# A minibinder against cytochrome b5 heme-binding domain-containing protein

The target was a cytochrome b5 heme-binding domain-containing protein from Rhabditida.

Target sequence: MTLAELRKYDGVRDEHILFALNGTIYDVSRGRMFYGPGGPYGAMAGRDATRALGTMDVKDVRDEWDDHETLTSDQKETANEWEASFKYKYPTVGKLIREGDARTDYGGAVSAIPA

Starting binder: NNEGREKKILKALARIMLFRLFSKLKKGEISMSVFLSILEIIVPIFVEMGVSEEEMKSLIEEVYRSQ

In silico complex, binder last:
Amino acid sequence: MTLAELRKYDGVRDEHILFALNGTIYDVSRGRMFYGPGGPYGAMAGRDATRALGTMDVKDVRDEWDDHETLTSDQKETANEWEASFKYKYPTVGKLIREGDARTDYGGAVSAIPA
Amino acid sequence: NNEGREKKILKALARIMLFRLFSKLKKGEISMSVFLSILEIIVPIFVEMGVSEEEMKSLIEEVYRSQ
Repeated sequence: MTLAELRKYDGVRDEHILFALNGTIYDVSRGRMFYGPGGPYGAMAGRDATRALGTMDVKDVRDEWDDHETLTSDQKETANEWEASFKYKYPTVGKLIREGDARTDYGGAVSAIPA
Repeated sequence: NNEGREKKILKALARIMLFRLFSKLKKGEISMSVFLSILEIIVPIFVEMGVSEEEMKSLIEEVYRSQ
């Protein structure tokens, strides 16, 4: 699933609420009160939430591919801790993949690809 | 039962996160204001996952005392 495909699963354009965390896509639809429209974490819906959860700033999401390179090792560890919890509680539905391969190859205005 | 095992695992994961958060506060790496704002994010997420507010408060106190 690409970022463009993921964006529609925000609880508005589609009833499902998905977000990516460390490249794995989690179905958080059962937490609609928190991740759905008007919820406190709604900014992560349909987005790569790794930075938001790693920095603990739930609105810190990027419109483009985030390589997570600017996250500190502590922030990456925080994201990993969140993923352990989400992986246990929420279904996984896919992997986040680059759509921008064809348009950026890593060189354009889009973000670099994570490792 | 599955519910009890699930909650035990989630509480252990929450403890790890809280421990690291309190450590940062104790070291002065984050302010009390930042610490509280992060707690306001952590607690509701775990509550949605099935750890009660009371259980989260107990975990917070436990970790605070362990610092």

All structures and binding outcomes here were predicted by computation, not measured.

## The acidic patch and the aromatic surface

In round 1, scoring of glutamate in place of Leu13, glycine in place of Arg20 and tyrosine in place of Lys24 put predicted binding far below that of the starting binder. No reliable pose emerged. Arg20 and Lys24 had formed salt bridges with the target's acidic patch (Asp74, Glu77 and Glu81), so losing both positive charges probably hurt.

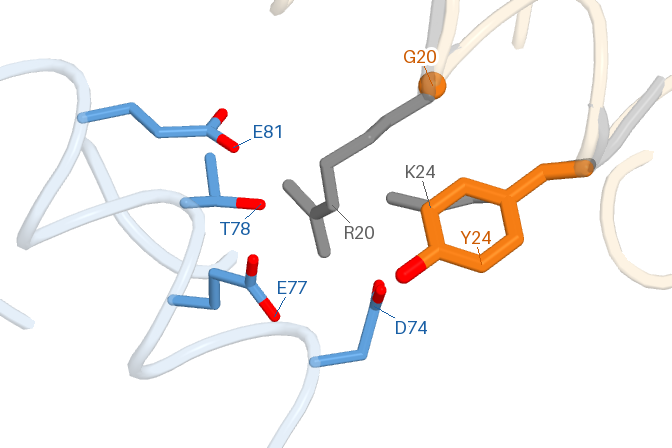
Glycine at 20 and tyrosine at 24, overlaid on the earlier pose, with old side chains gray, new ones orange and target Asp74, Glu77, Thr78 and Glu81 blue. Here and below, any dashes link polar atoms that lie close in one sampled model; some don't hold up in repeat predictions, and the text doesn't count them.

In round 2, incorporating histidine in place of Ile9, glutamate in place of Arg20 and valine in place of Ile45 sharply reduced predicted affinity. The binder could not be placed with confidence. The acidic patch may have repelled Glu20, though two hydrophobic contact residues changed as well.

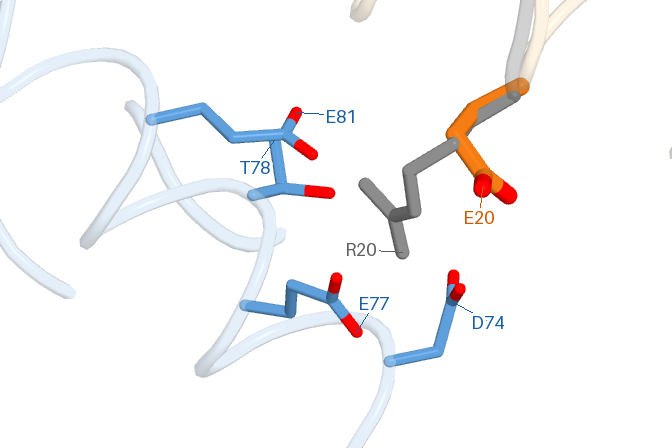
Glutamate at 20, overlaid on the earlier pose, with target Asp74, Glu77 and Glu81.

With arginine in place of Glu6, serine in place of Lys24 and leucine in place of Met49, round 3 ended up with a far weaker predicted binder. Its position was uncertain, but removing the salt-bridge partners of target Lys89 and Asp74 plausibly contributed.

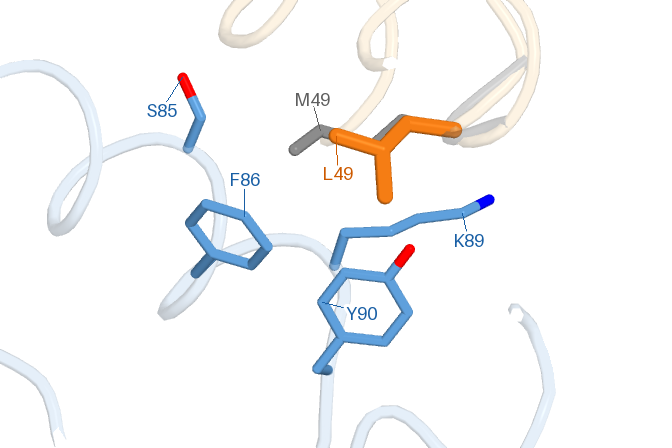
Leucine at 49, overlaid on the earlier pose, with target Phe86, Lys89 and Tyr90.

When round 4 introduced glutamine in place of Leu10, lysine in place of Arg20 and valine in place of Glu48, modelled binding weakened greatly. There was no dependable pose to interpret. Glutamine made a packing position polar, and valine could not replicate glutamate's hydrogen bond to target Tyr90.

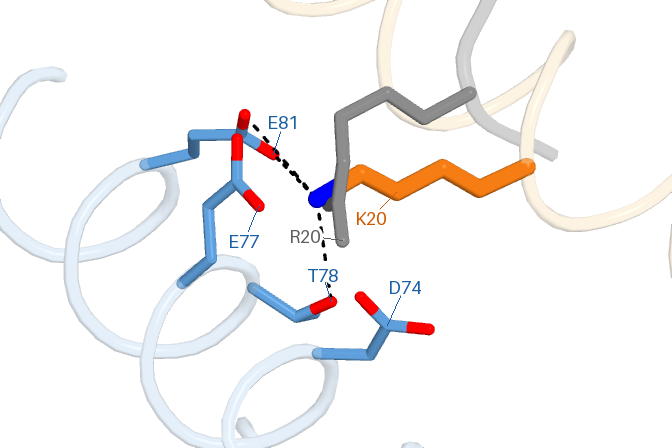
Lysine at 20, with target Asp74, Glu77 and Glu81.

In round 5, aspartate in place of Glu6, histidine in place of Ile9 and tyrosine in place of Ile45 rendered the binder far less sticky in the prediction. Again no pose was trustworthy. Ile45 had nestled against target Tyr41, Trp82 and Phe86, where tyrosine may have been too bulky.

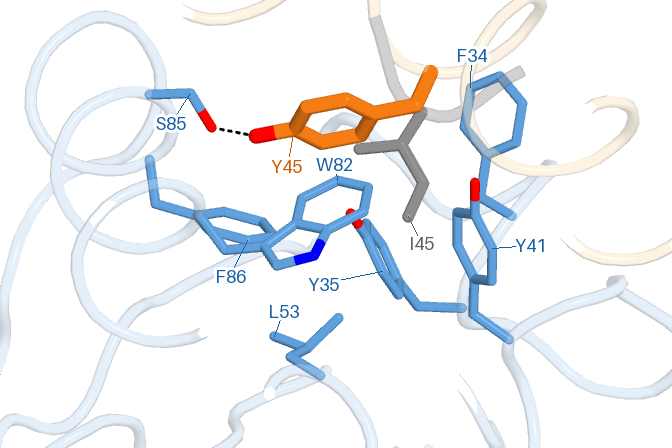
Tyrosine at 45, with target Tyr41, Trp82 and Phe86.

## Along the target helix from Asp74 to Lys89

In round 6, scoring of tyrosine in place of Leu13, arginine in place of Ile38 and phenylalanine in place of Ile42 put predicted binding above the start, making this the running best. On the binder's first helix, Tyr13 kept contact with target Ala84 and Ser85 and also reached Tyr88. On the second, Arg38 still lay against target Met56, while Phe42 left it but kept target Trp82. Extra aromatic packing may have helped, although no substitution was tested alone.

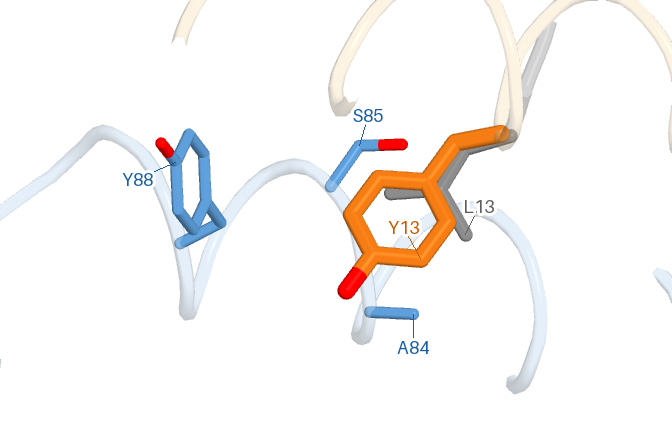
Tyrosine at 13, with target Ala84, Ser85 and Tyr88.

Incorporating tyrosine in place of both Arg20 and Met49 in round 7 cut predicted affinity steeply and left no credible pose. Tyrosine lacked the charge to pair with the acidic patch, and its rigid ring perhaps fitted poorly where methionine had met target Phe86 and Tyr90.

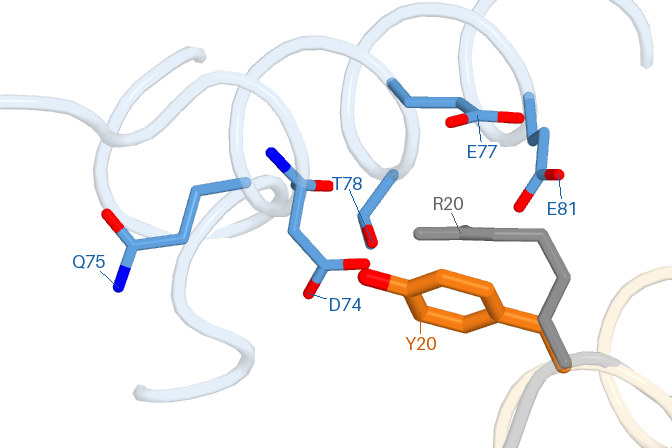
Tyrosine at 20, overlaid on the earlier pose, with target Asp74, Glu77 and Glu81.

Given arginine in place of Glu6, isoleucine in place of Tyr13 and aspartate in place of Glu48, the round 8 design ended up a weaker predicted binder than the running best. Arg6 traded a salt bridge with target Lys89 for a hydrogen bond to the backbone of target Tyr88, a residue Ile13 did not reach. The shorter Asp48 lost the bridge to target Arg30. Together these losses may explain the decline.

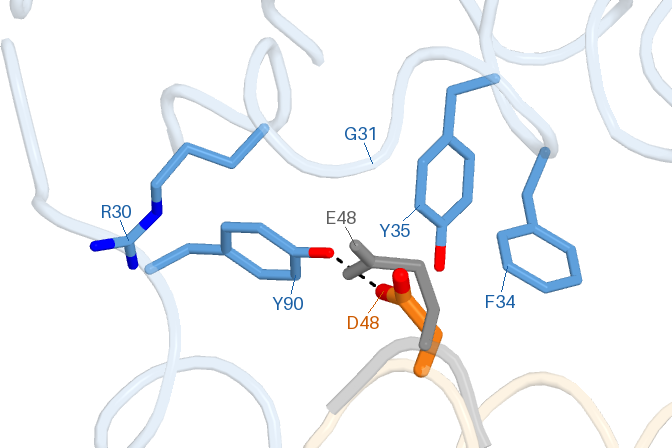
Aspartate at 48, with target Arg30, Phe34 and Tyr90.

When round 9 introduced arginine in place of Glu6 and leucine in place of Met49, modelled binding fell far below the running best. Target Lys89 lost its salt bridge to binder position 6 and its hydrogen bond to the backbone at 49, and Leu49 missed target Tyr90. New hydrogen bonds from binder Glu48 apparently did not compensate.

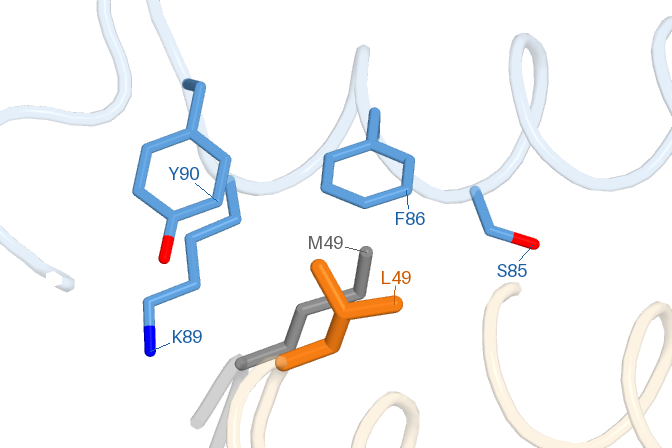
Leucine at 49, with target Phe86, Lys89 and Tyr90.

In round 10, lysine in place of Arg20, asparagine in place of Lys27 and aspartate in place of Glu48 loosened the binder's predicted hold. Lys20 bridged to target Glu77 and Glu81 but lacked arginine's links to Asp74 and Thr78, and Asp48 again lost target Arg30. Binder position 27 had no lasting contact either way, so the other two substitutions seemed likelier causes.

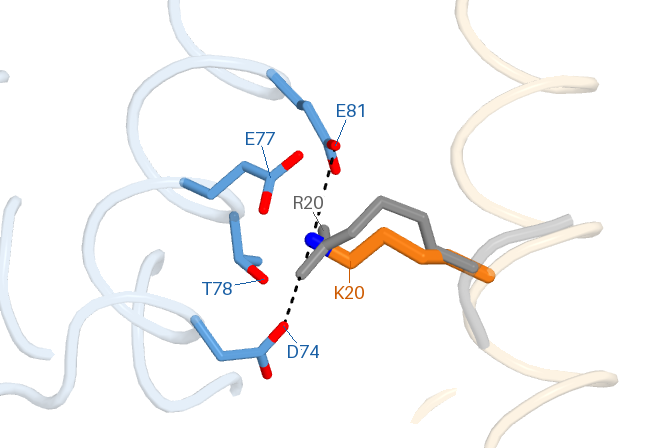
Lysine at 20, with target Asp74, Glu77, Thr78 and Glu81.

Scoring of isoleucine in place of Leu10, asparagine in place of Ile16 and methionine in place of Phe46 placed round 11 below the running best in predicted binding. Ile10 gained contacts, and position 16 still only grazed target Glu81. However, Met46 lost target Ser85, and binder Tyr13 slipped off target Ser85 and Tyr88, suggesting disturbed packing.

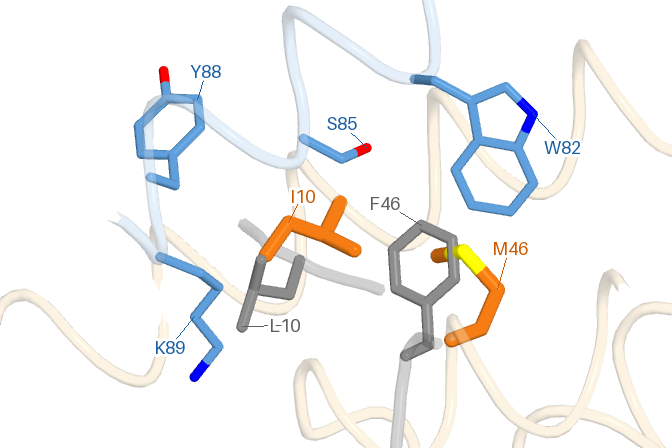
Isoleucine at 10 and methionine at 46, with target Trp82, Ser85, Tyr88 and Lys89.

## Around target Met56, Tyr41 and Trp82

In round 12, incorporating arginine in place of Glu6, isoleucine in place of Tyr13 and isoleucine in place of Phe42 left predicted affinity about the same. Ile42 regained target Met56 and Ile13 shifted toward target Glu81, perhaps offsetting the lost salt bridge to target Lys89. The round 6 design remained the running best.

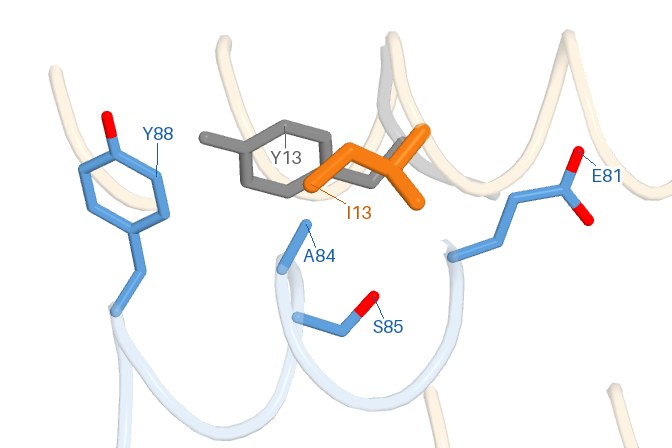
Isoleucine at 13, with target Glu81, Ala84, Ser85 and Tyr88.

With lysine in place of Arg20, isoleucine in place of Phe42 and threonine in place of Pro44, round 13 yielded a stronger predicted binder, and all three were carried forward. Lys20 now paired with the whole acidic patch, Ile42 touched target Met56 and Trp82, and Thr44 added a hydrogen bond to target Tyr41. Removing proline may also have steadied the second helix. Lys20 had appeared in losing designs too, so it could not be credited alone.

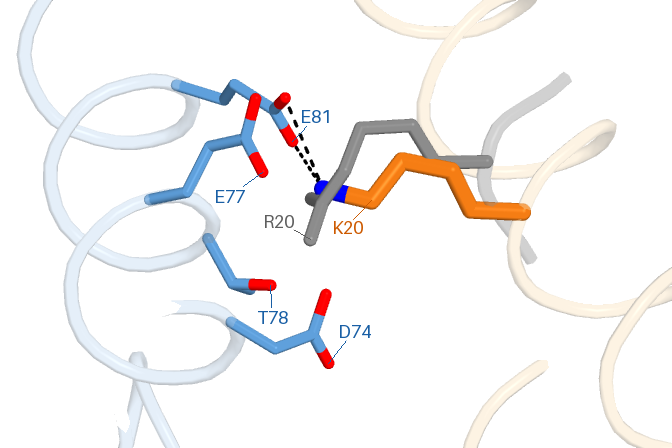
Lysine at 20, with target Asp74, Glu77 and Glu81.

When round 14 introduced leucine in place of Glu3, valine in place of Ile9 and leucine in place of Ile45, modelled binding weakened. Leu3 merely brushed target Lys89, and Val9 retained target Tyr88. Leu45 exchanged target Phe86 for Tyr35, hinting that side-chain branching mattered among these rings.

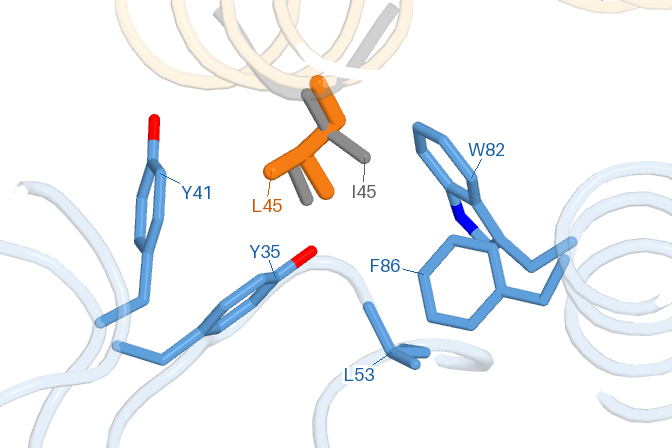
Leucine at 45, with target Tyr35, Tyr41, Trp82 and Phe86.

In round 15, tryptophan in place of Glu6, tyrosine in place of Met17 and histidine in place of Lys24 rendered the modelled binder far less sticky. Its pose was unresolved. Tyrosine may have crowded target Glu81 and Trp82, where methionine had rested, and mostly neutral histidine was probably a poor partner for target Asp74.

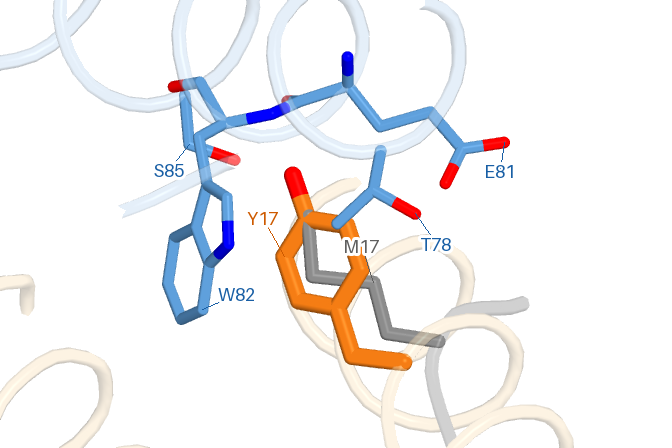
Tyrosine at 17, with target Thr78, Glu81, Trp82 and Ser85.

Scoring of phenylalanine in place of Tyr13 and valine in place of both Ile16 and Phe46 put round 16 far below the running best in predicted binding. Phe13 gained contacts and position 16 stayed marginal, but little Val46 no longer reached target Trp82 or Ser85. As in round 11, losing the ring at 46 was a plausible cause.

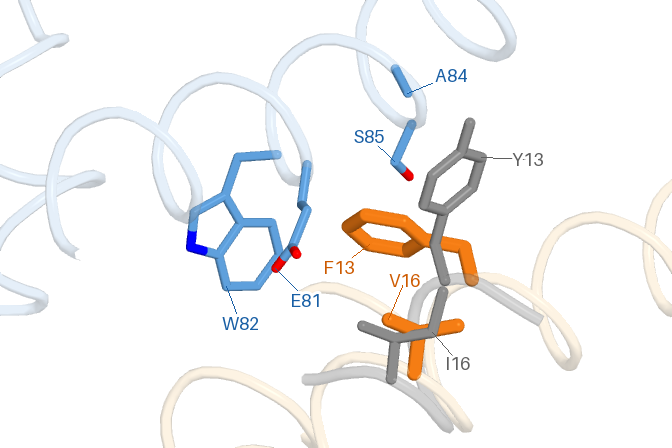
Phenylalanine at 13 and valine at 16, with target Glu81, Trp82 and Ser85.

## The edge near target Tyr88 and Tyr90

In round 17, incorporating arginine in place of Glu6, aspartate in place of Glu48 and leucine in place of Met49 boosted predicted affinity, giving a new running best. Asp48 gave up target Arg30 but formed hydrogen bonds to target Tyr35 and Tyr90 and a salt bridge to Lys89. Leu49 preserved methionine's packing, and Arg6 bonded to the backbone of target Tyr88. Each substitution had featured in losing designs. Here Asp48 may have supplied the acidic partner that target Lys89 lacked in round 9, although the round 13 substitutions were now present too.

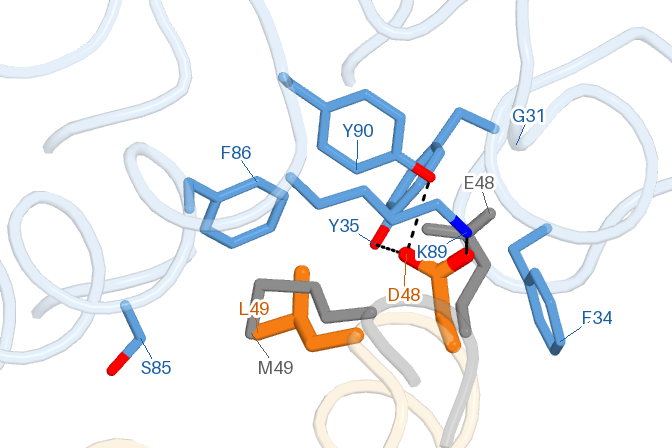
Aspartate at 48 and leucine at 49, with target Tyr35, Phe86, Lys89 and Tyr90.

With glycine in place of Ile9 and isoleucine in place of Tyr13, round 18 ended up with a stronger predicted binder, and both were kept. Ile13 added target Ser85 to its contacts with Glu81 and Ala84, while Gly9 scarcely met target Tyr88. Isoleucine may have fitted more snugly here, but the contacts did not fully explain the gain.

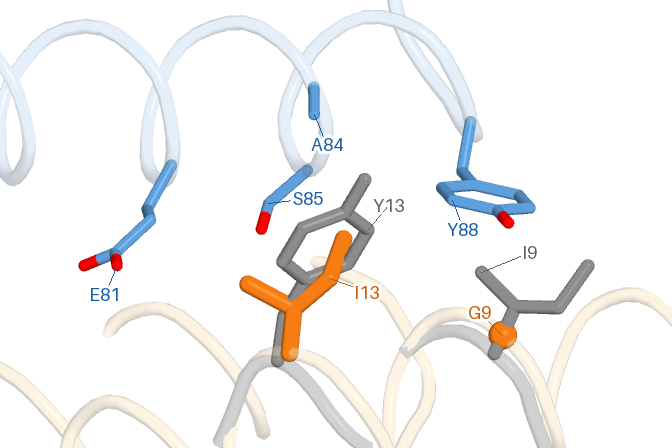
Isoleucine at 13 and glycine at 9, with target Glu81, Ala84, Ser85 and Tyr88.

## The whole interface

The round 18 design was the overall best, with a confidently modelled interface and far better predicted binding than the start.

Final binder: NNEGRRKKGLKAIARIMLFKLFSKLKKGEISMSVFLSRLEIIVTIFVDLGVSEEEMKSLIEEVYRSQ

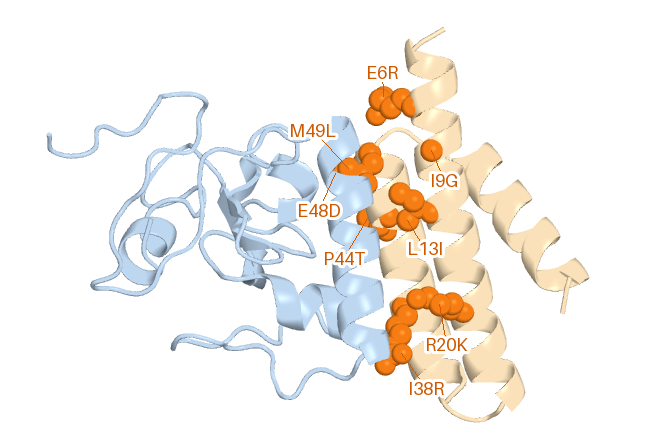
The final complex, with the target pale blue, the binder pale orange and side chains that differ from the start as orange spheres.

The predictions favored a hydrophobic center flanked by complementary charges. Binder Met17, Ile42, Ile45 and Phe46 gathered around target Trp82, while binder Ile41 covered target Met56 and Val58. Aliphatic side chains at binder positions 10, 13 and 49 lined the target helix around Ser85. At one end, positive residues at binder positions 20 and 24 met the acidic patch. At the other, binder Asp48, in combination with Arg6, Thr44 and Leu49, engaged target Tyr35, Lys89 and Tyr90.

Because substitutions always came in groups, these preferences remained inferences. The predictions disfavored designs that removed positive charge at binder position 20 or 24, put tyrosine at 17 or 49, or replaced Ile45 or Phe46.